# Mutating a nanobody against a manganese transport regulator

The starting design is a nanobody (VHH) modelled against helices and neighbouring loops of a manganese transport regulator from Aerococcaceae.

Target sequence, possibly one domain of the protein: MKKSQSQEDYLKFIHEAGHGQYVSNKEIATGLNVAPPSVSEMITKLAQEGLVAYKPYSGAMLTPQGQKLAIELVRKHEIWEYFLEHKLGYTKTEVHELAELLEHATSTDLANRLAAYIQYPEG

Starting nanobody: QLQLVESGGGLVQAGGSLRLSCTASGSSVRMGWFRQGPGKEREFVASIRVGSGTTYYVDSVKGRFTISRDNAKNTLYLQMNSLKSEDTAVYYCAAESYDGNTLYDHWGKGTRVTVSS

A model of the two together, with the target as the first chain:
């Protein structure tokens, strides 16, 4: 199932900020620069889709399915950063913003083909 | 299977420094350090994303601890400066695999850090 860019941004952020713990709605709102009612609405939708577990007063944590999607986004982002820096010569400061845009447009199949073509180091 | 081996723990005086190392046997999305003090639950200390190098720290160690990784050696480091007695804990290296269903699905056995006054 294809997820919207906004849903993907939430999953990726919750993965990045959640170190074995729930991520509070306040942390999500601040980290994504969105209004708290928008966070509550999106978390409800993600929970209904089985991608996060919500706990009142604690916030959201990824389910196994949510974790899988978040890790796929992280991998897409990292492949694009490597390509932009090591093959196209962009600086480390330039690649992050470009990769953030490209990851949302990249299927898993495209990412795998790109990784193979550029000989992306998987470690 | 991803395996993690920590080293570098020991006894150090308050205000001193110590460097922890963790050698990994496989690839991961991110690696991190957690610690468990006497009578406390395990807590997050710091993490680093393997690809981008982006780091995160718990507030209590910001400015004192630095996490880093040597990609060629597949080795994670934690530089701990200005140590305090409350930093006394068993420090665990942890990694998050690409095929895991949970956060930080692989753990080392830990290395003990004791900070004396």
């Amino acid at each position: 199932m294809k997820k919207s860019q906004s849903q993907e941004d939430y999953l990726k952020f919750i993965h990045e900020a959640g170190h074995g713990q729930y991520v509070s709605n306040k942390e999500i709102a601040t980290g994504l620069n969105v209004a708290p009612p928008s966070v509550s609405e999106m978390i409800t939708k993600l929970a209904q889709e089985g991608l996060v577990a919500y706990k009142p007063y604690s916030g959201a944590m990824l389910t196994p399915q949510g974790q899988k999607l978040a890790i796929e986004l992280v991998r897409k982002h990292e492949i694009w950063e490597y390509f932009l820096e090591h093959k196209l010569g962009y600086t480390k400061t330039e690649v992050h913003e470009l990769a953030e845009l490209l990851e949302h447009a990249t299927s898993t199949d495209l990412a795998n083909r790109l990784a193979a073509y550029i000989q992306y180091p998987e470690g | 299977q991803l395996q993690l081996v920590e080293s570098g723990g020991g006894l150090v005086q308050a205000g001193g420094s110590l460097r922890l190392s963790c050698t990994a046997s496989g690839s991961s999305v991110r690696m991190g350090w957690f610690r468990q003090g006497p009578g406390k639950e395990r807590e997050f200390v710091a993490s680093i994303r393997v690809g981008s190098g982006t780091t995160y720290y718990v507030d209590s160690v910001k400015g004192r601890f630095t996490i880093s990784r040597d990609n060629a050696k597949n080795t994670l480091y934690l530089q701990m400066n200005s140590l305090k007695s409350e930093d006394t804990a068993v420090y665990y290296c942890a990694a998050e695999s690409y095929d895991g269903n949970t956060l930080y699905d692989h753990w080392g056995k830990g290395t003990r850090v004791t900070v004396s006054s």

Residues are numbered sequentially along each chain, not by an antibody scheme. The binder's Arg30, Arg49 and Glu96 gather around target His15, with Arg49 also forming a salt bridge to target Glu16. Binder Phe44, Tyr56 and Tyr104 lie against target His19. Binder Val29 rests on target Ile71, while binder residues 101 to 103 run past target Pro64 and Gln67.

Every structure and binding effect here is a computed estimate, plausible but unmeasured.

## Round 1

I need a binder at least as good as the starting design. Does Arg30 to Gln with Ser47 to Ile clear that bar?

Result: No, it is predicted to fall short. Arg30 lies against target His15 and hydrogen bonds to the backbone there and at Glu16, while Ser47 only grazes target His19. A shorter, neutral glutamine may not keep those bonds, but the variant cannot be placed reliably, and either mutation could be responsible.

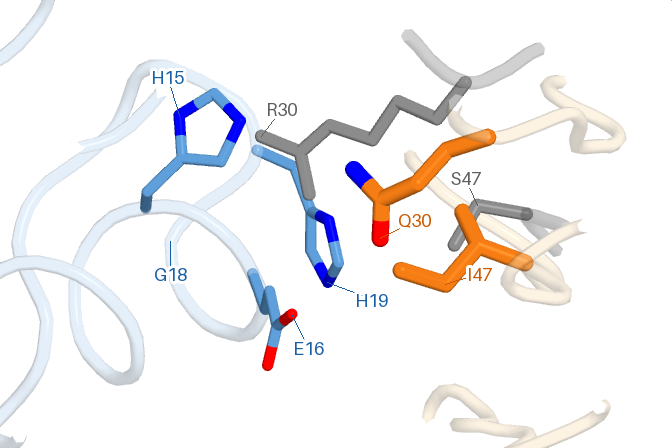
Arg30 to Gln and Ser47 to Ile, with old side chains gray, new ones orange, and target His15, Glu16 and His19 blue. In every panel, a dashed line is a polar contact in that particular model; the text counts only contacts that most of the models share.

## Round 2

Is Ser52 to Thr positive, negative or null for affinity?

Result: Negative, the prediction suggests. Ser52 makes only light contact with target Glu78 and Glu81. Threonine keeps the hydroxyl and adds a methyl branch that might crowd the loop, though with its placement uncertain, the contacts offer no clear explanation.

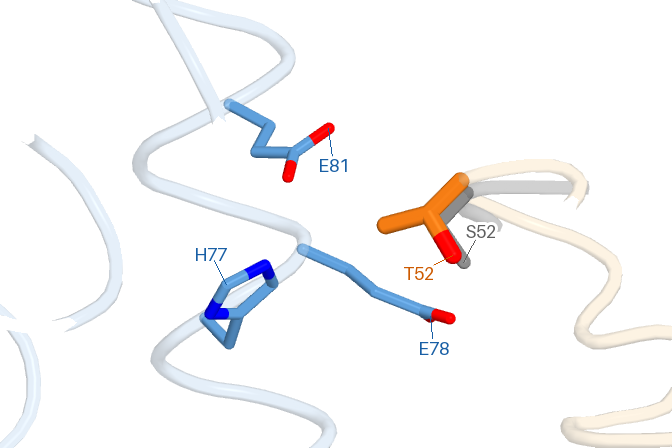
Ser52 to Thr beside target His77, Glu78 and Glu81.

## Round 3

Can I order Glu96 to Asp with Thr102 to Asp without worrying about losing binding?

Result: No, binding is expected to drop. Glu96 hydrogen bonds to target His15 and Gln67, and the Thr102 backbone bonds to the same glutamine. No dependable complex emerges for the variant. Aspartate at 96 may be too short to span both partners, or the added charge at 102 may be unwelcome.

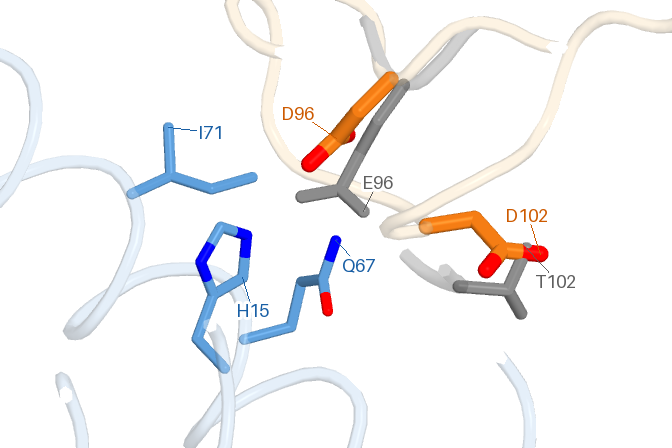
Glu96 to Asp and Thr102 to Asp, overlaid on the earlier pose, with target His15, Gln67 and Ile71.

## Round 4

Does the variant with Gly100 to His and Thr102 to Leu bind less well than the running best?

Result: Yes, less well by prediction. Gly100 skims target Gln67 and Ile71, close to the backbone bond made by Thr102. Both replacements add bulk, which could reshape this binder loop, although how the variant sits is unresolved.

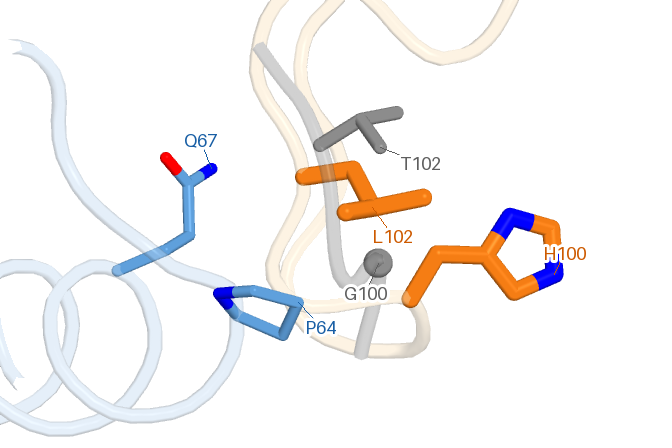
Gly100 to His and Thr102 to Leu, overlaid on the earlier pose, with target Pro64 and Gln67.

## Round 5

Does Gly51 to Gln compromise binding?

Result: It doesn't; it strengthens predicted binding. Gly51 meets target Glu78 through a backbone hydrogen bond, whereas Gln51 packs against that residue. The long, polar side chain probably adds contact surface that suits a charged neighbour. This variant becomes the running best.

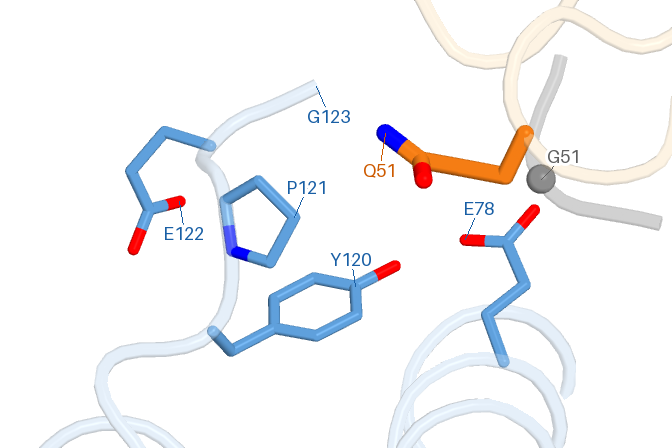
Gly51 to Gln with target Glu78, Tyr120 and Pro121.

## Round 6

Does Gln51 to Gly with Tyr56 to Asn at least match the running best?

Result: No, it is predicted to fall far short. Gln51 rests on target Glu78 and Tyr56 on target His19, and the variant has no trustworthy fit. Undoing the previous gain probably contributes, but the effect of removing the ring at 56 is not isolated.

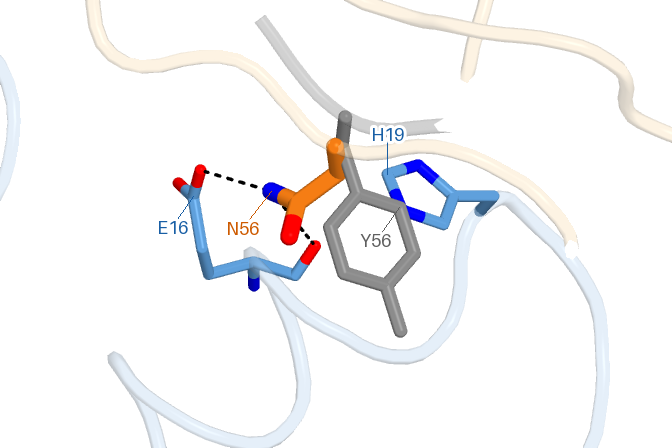
Tyr56 to Asn near target Glu16 and His19.

## Round 7

How does Glu96 to Thr with Thr102 to Ile rate for affinity: positive, negative or null?

Result: Strongly negative, as computed. Glu96 still links target His15 and Gln67, while Thr102 now only brushes that glutamine. The new contacts are uncertain, but threonine at 96 lacks glutamate's reach and charge, so it plausibly breaks the link.

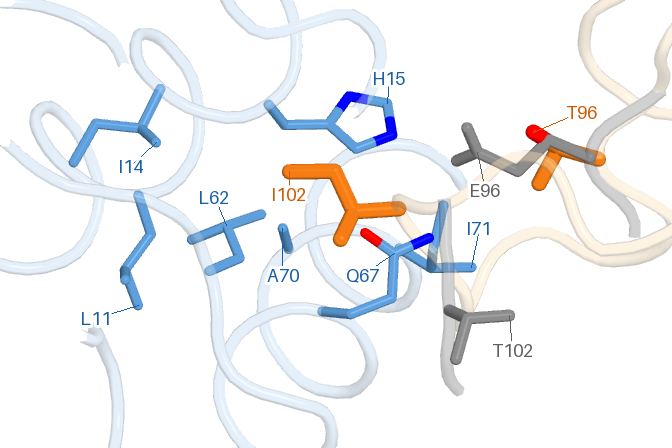
Glu96 to Thr and Thr102 to Ile, overlaid on the earlier pose, with target His15, Gln67 and Ile71.

## Round 8

Can I order Tyr98 to Phe with Gly100 to Pro and count on keeping binding?

Result: No, expected binding drops sharply. Tyr98 lies against target Ile71 and Arg75 and hydrogen bonds to target Glu78; Gly100 just reaches target Gln67. Phenylalanine lacks the hydroxyl, and proline restricts a backbone that glycine leaves flexible. Either could matter, and no reliable structure separates them.

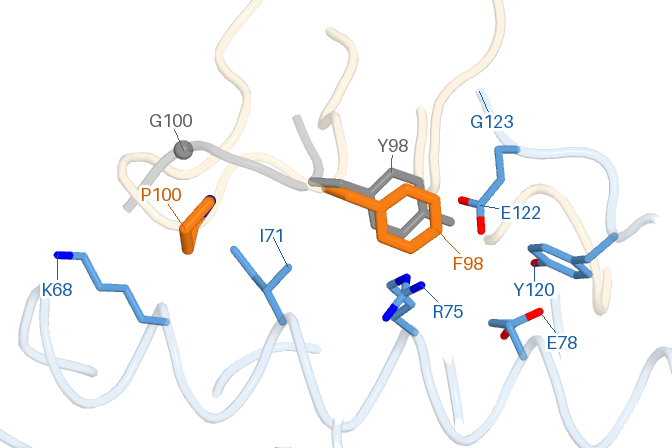
Tyr98 to Phe and Gly100 to Pro with target Ile71, Arg75 and Glu78.

## Round 9

With Gln51 to Leu and Glu96 to Phe, does the nanobody bind less well than the running best?

Result: Yes, far less well in the prediction. Gln51 contacts target Glu78, and Glu96 bonds to target His15 and Gln67. The variant's position is unclear, but neither new side chain can make such hydrogen bonds, and both seem poor partners for these polar residues.

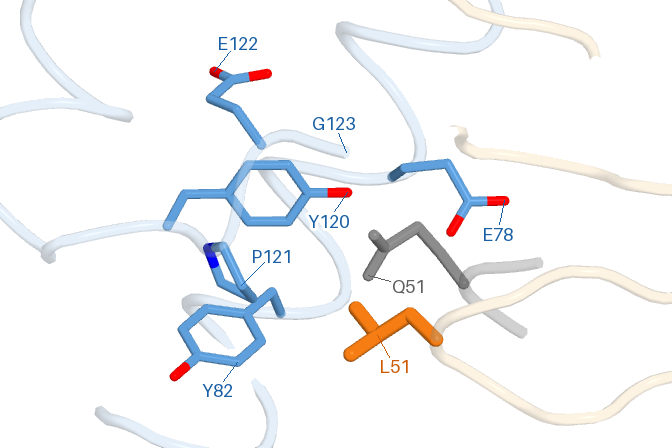
Gln51 to Leu among target Glu78, Tyr82 and Tyr120.

## Round 10

Do Gln51 to Tyr and Asn101 to Met compromise binding?

Result: Yes, predicted binding is badly compromised. Position 51 leaves target Glu78 to lie against target Tyr120 and Pro121, hydrogen bonding to the proline's backbone. Asn101 sits against target Pro64, whereas Met101 only skims it and nearby Gln67 and Lys68. Binder Arg49 regains its salt bridge to target Glu16. With gains as well as losses, the contacts do not readily explain so large a drop.

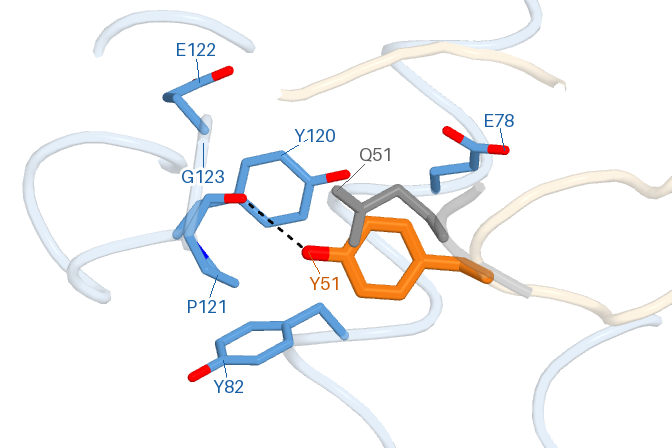
Gln51 to Tyr with target Glu78, Tyr120 and Pro121.

## Round 11

I need to equal or beat the running best. Does Thr102 to Asp alone manage that?

Result: No, computed binding falls far short. Thr102 has only marginal contact with target Gln67, and the variant cannot be positioned with confidence. Lost contact hardly accounts for this. Threonine may instead support the loop's shape, or a negative charge may be poorly tolerated here.

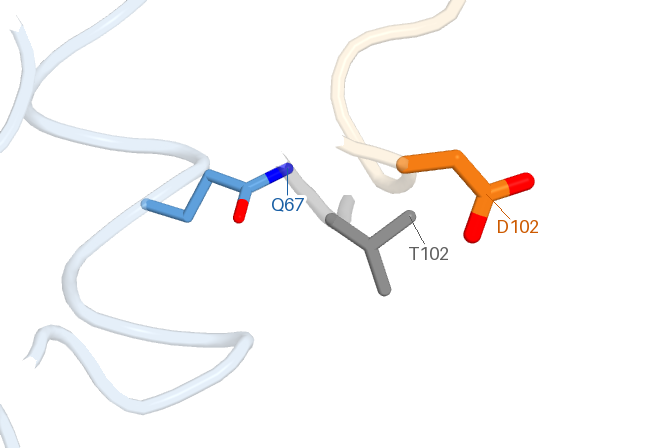
Thr102 to Asp beside target Gln67.

## Round 12

Is Glu96 to Phe with Asp105 to Leu positive, negative or null for affinity?

Result: Predicted to be strongly negative. Asp105 has no consistent target contact, so suspicion falls on losing the Glu96 hydrogen bonds to target His15 and Gln67. The variant's arrangement is unresolved, however, and Leu105 could also disturb the binder's own loop.

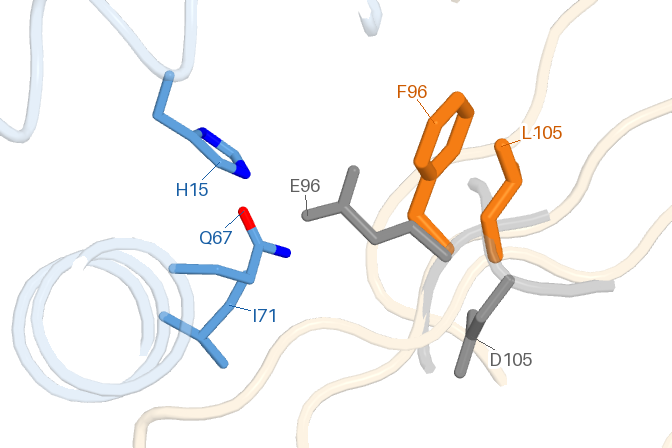
Glu96 to Phe and Asp105 to Leu, overlaid on the earlier pose, with target His15, Gln67 and Ile71.

## Round 13

Can I order Arg30 to Tyr with Gln51 to Gly without risking binding?

Result: No, binding is expected to fall steeply. Arg30 holds target His15 through packing and a bond to its backbone, while Gln51 leans on target Glu78. The pair may weaken two separate footholds at once, though no dependable complex confirms this.

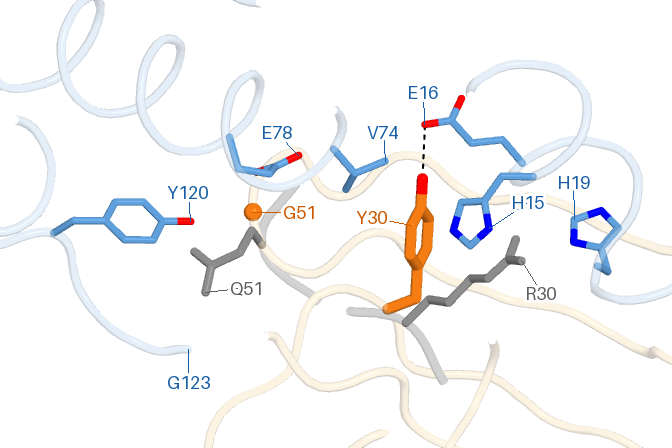
Arg30 to Tyr and Gln51 to Gly with target His15, Glu16 and Glu78.

## Round 14

Does the variant with Val29 to Ile and Gln51 to Gly bind less well than the running best?

Result: Yes, modelled binding is weaker. Ile29 keeps valine's contact with target Ile71 and adds target Val74, but Gly51 scarcely reaches target Glu78. Binder Arg49 now packs against that glutamate, while binder Tyr98 loses its hydrogen bond to it and binder Asn101 leaves target Pro64. Removing Gln51 may outweigh any benefit at 29.

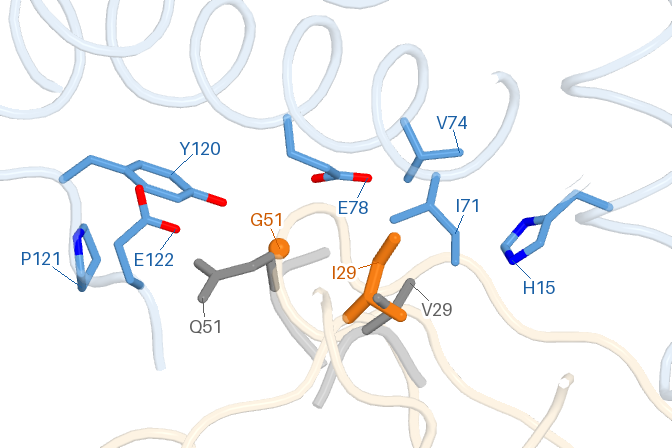
Val29 to Ile and Gln51 to Gly with target Ile71, Val74 and Glu78.

## Round 15

Does Asn101 to Asp compromise binding?

Result: Yes, severely, according to the prediction. Asn101 rests against target Pro64, and the variant finds no convincing placement. Aspartate is almost the same size, which points to charge or altered hydrogen bonding as the difficulty in this version of the loop.

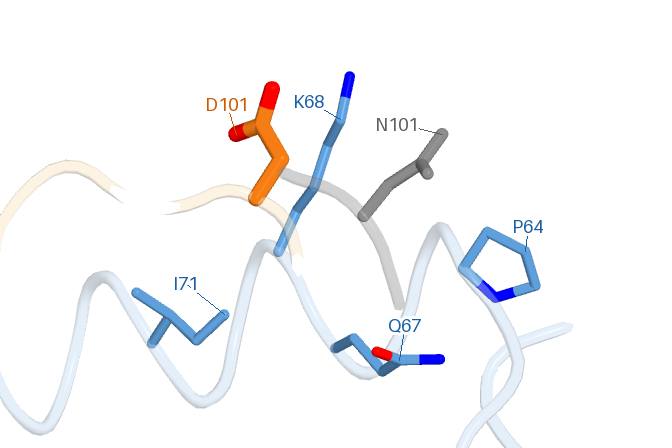
Asn101 to Asp near target Pro64, Gln67 and Lys68.

## Round 16

If the running best is the bar, does Val29 to Tyr with Thr102 to Leu clear it?

Result: No, it is predicted to miss by a wide margin. Val29 contacts target Ile71, Thr102 grazes target Gln67, and their replacements cannot be located reliably. Tyrosine may bring a hydroxyl into a hydrophobic patch, but round 11 shows that a change at 102 can be costly by itself.

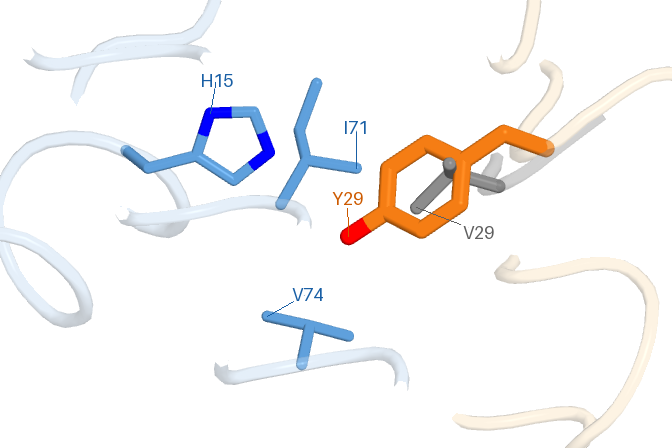
Val29 to Tyr facing target His15, Ile71 and Val74.

## Round 17

Would you rate Val29 to Phe with Leu103 to Pro as positive, negative or null for affinity?

Result: Positive, by prediction. Where Val29 meets target Ile71, Phe29 spreads across target His15, Ile71 and Val74. Pro103 keeps leucine's contact with target Gln67 and adds target Gly20. The ring plausibly covers a largely nonpolar patch while proline steadies the loop, though neither can be credited alone.

Elsewhere, binder Arg49 forms a salt bridge with target Glu78, binder Gln51 shifts from that glutamate to target Tyr120, and binder Tyr98 releases target Arg75 and Glu78. Both mutations are carried into the running best.

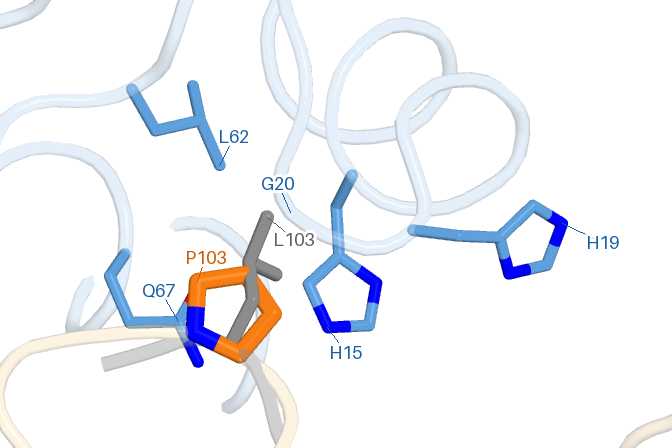
Leu103 to Pro with target His19, Gly20 and Gln67.

## Round 18

Can I order Arg30 to Lys with Asn101 to Ser without fear of losing binding?

Result: No, predicted binding drops. Arg30 packs against target His15 and hydrogen bonds to its backbone and side chain, whereas Lys30 hardly reaches it. Ser101 preserves the contact with target Pro64, but binder Tyr104 loses its hydrogen bond to target His19. This suggests that positive charge alone cannot replace arginine's broad hydrogen-bonding tip, although the serine may contribute.

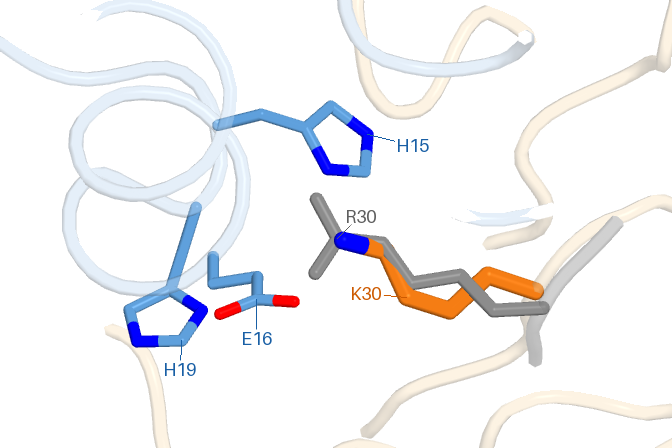
Arg30 to Lys beside target His15, Glu16 and His19.

## Round 19

Does the variant with Tyr56 to Asn and Asn101 to Asp bind less well than the running best?

Result: No, it is predicted to bind better, and both mutations are kept. Position 56 only brushes target Glu16, before and after. Asp101 stays against target Pro64 and adds a salt bridge to target Lys68, while binder Gln51 gains a hydrogen bond to the backbone of target Pro121.

The salt bridge is an appealing explanation, yet the same aspartate fares badly in round 15. Phe29 and Pro103 may now position the loop to use the charge, or Asn56 may help.

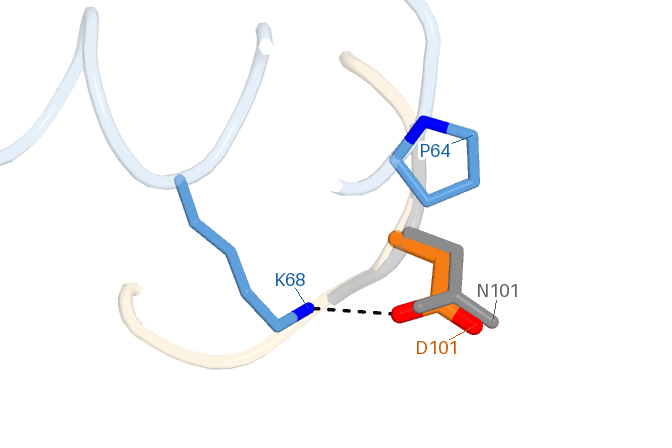
Asn101 to Asp with target Pro64 and Lys68.

## The final design

The overall best is the round 19 design: QLQLVESGGGLVQAGGSLRLSCTASGSSFRMGWFRQGPGKEREFVASIRVQSGTTNYVDSVKGRFTISRDNAKNTLYLQMNSLKSEDTAVYYCAAESYDGDTPYDHWGKGTRVTVSS

It carries Val29 to Phe, Gly51 to Gln, Tyr56 to Asn, Asn101 to Asp and Leu103 to Pro. Its predicted binding is far better than the starting design's, and its interface is modelled with confidence.

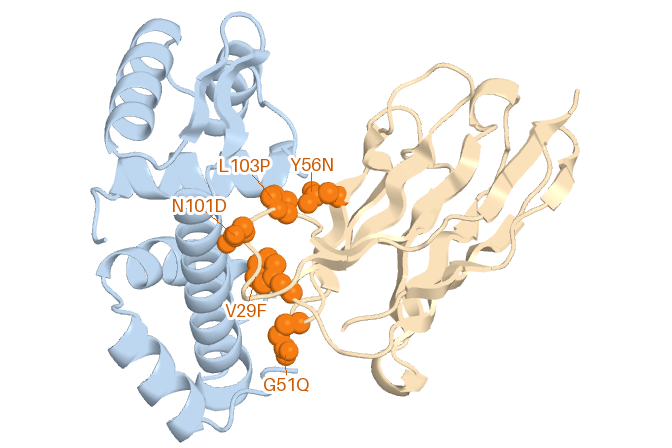
The final complex, with the target pale blue, the binder pale orange and side chains that differ from the start as orange spheres.

## What does this target want from a binder?

The predictions favor long, hydrogen-bonding side chains around target His15: binder Arg30, and binder Glu96, which also reaches target Gln67. Every variant replacing either does worse, though always alongside another mutation. Aromatic rings supply packing, with binder Phe29 over target His15, Ile71 and Val74, and binder Phe44 and Tyr104, both left unmutated, against target His19.

Near target Glu78, they favor polar partners. Binder Arg49 and Ser52 bond to the glutamate, while binder Gln51 reaches target Tyr120 and Pro121. Toward target Pro64, Gln67 and Lys68, they favor a binder loop with Asp101, Thr102 and Pro103, although the aspartate succeeds only in the company of Phe29, Asn56 and Pro103.

The predictions argue against shortening binder Arg30 or Glu96, swapping either for a ring, returning position 51 to glycine, or placing threonine at 52 or aspartate at 102. Those last two positions have little target contact when mutated, so avoid assuming that a lightly touching residue is free to change.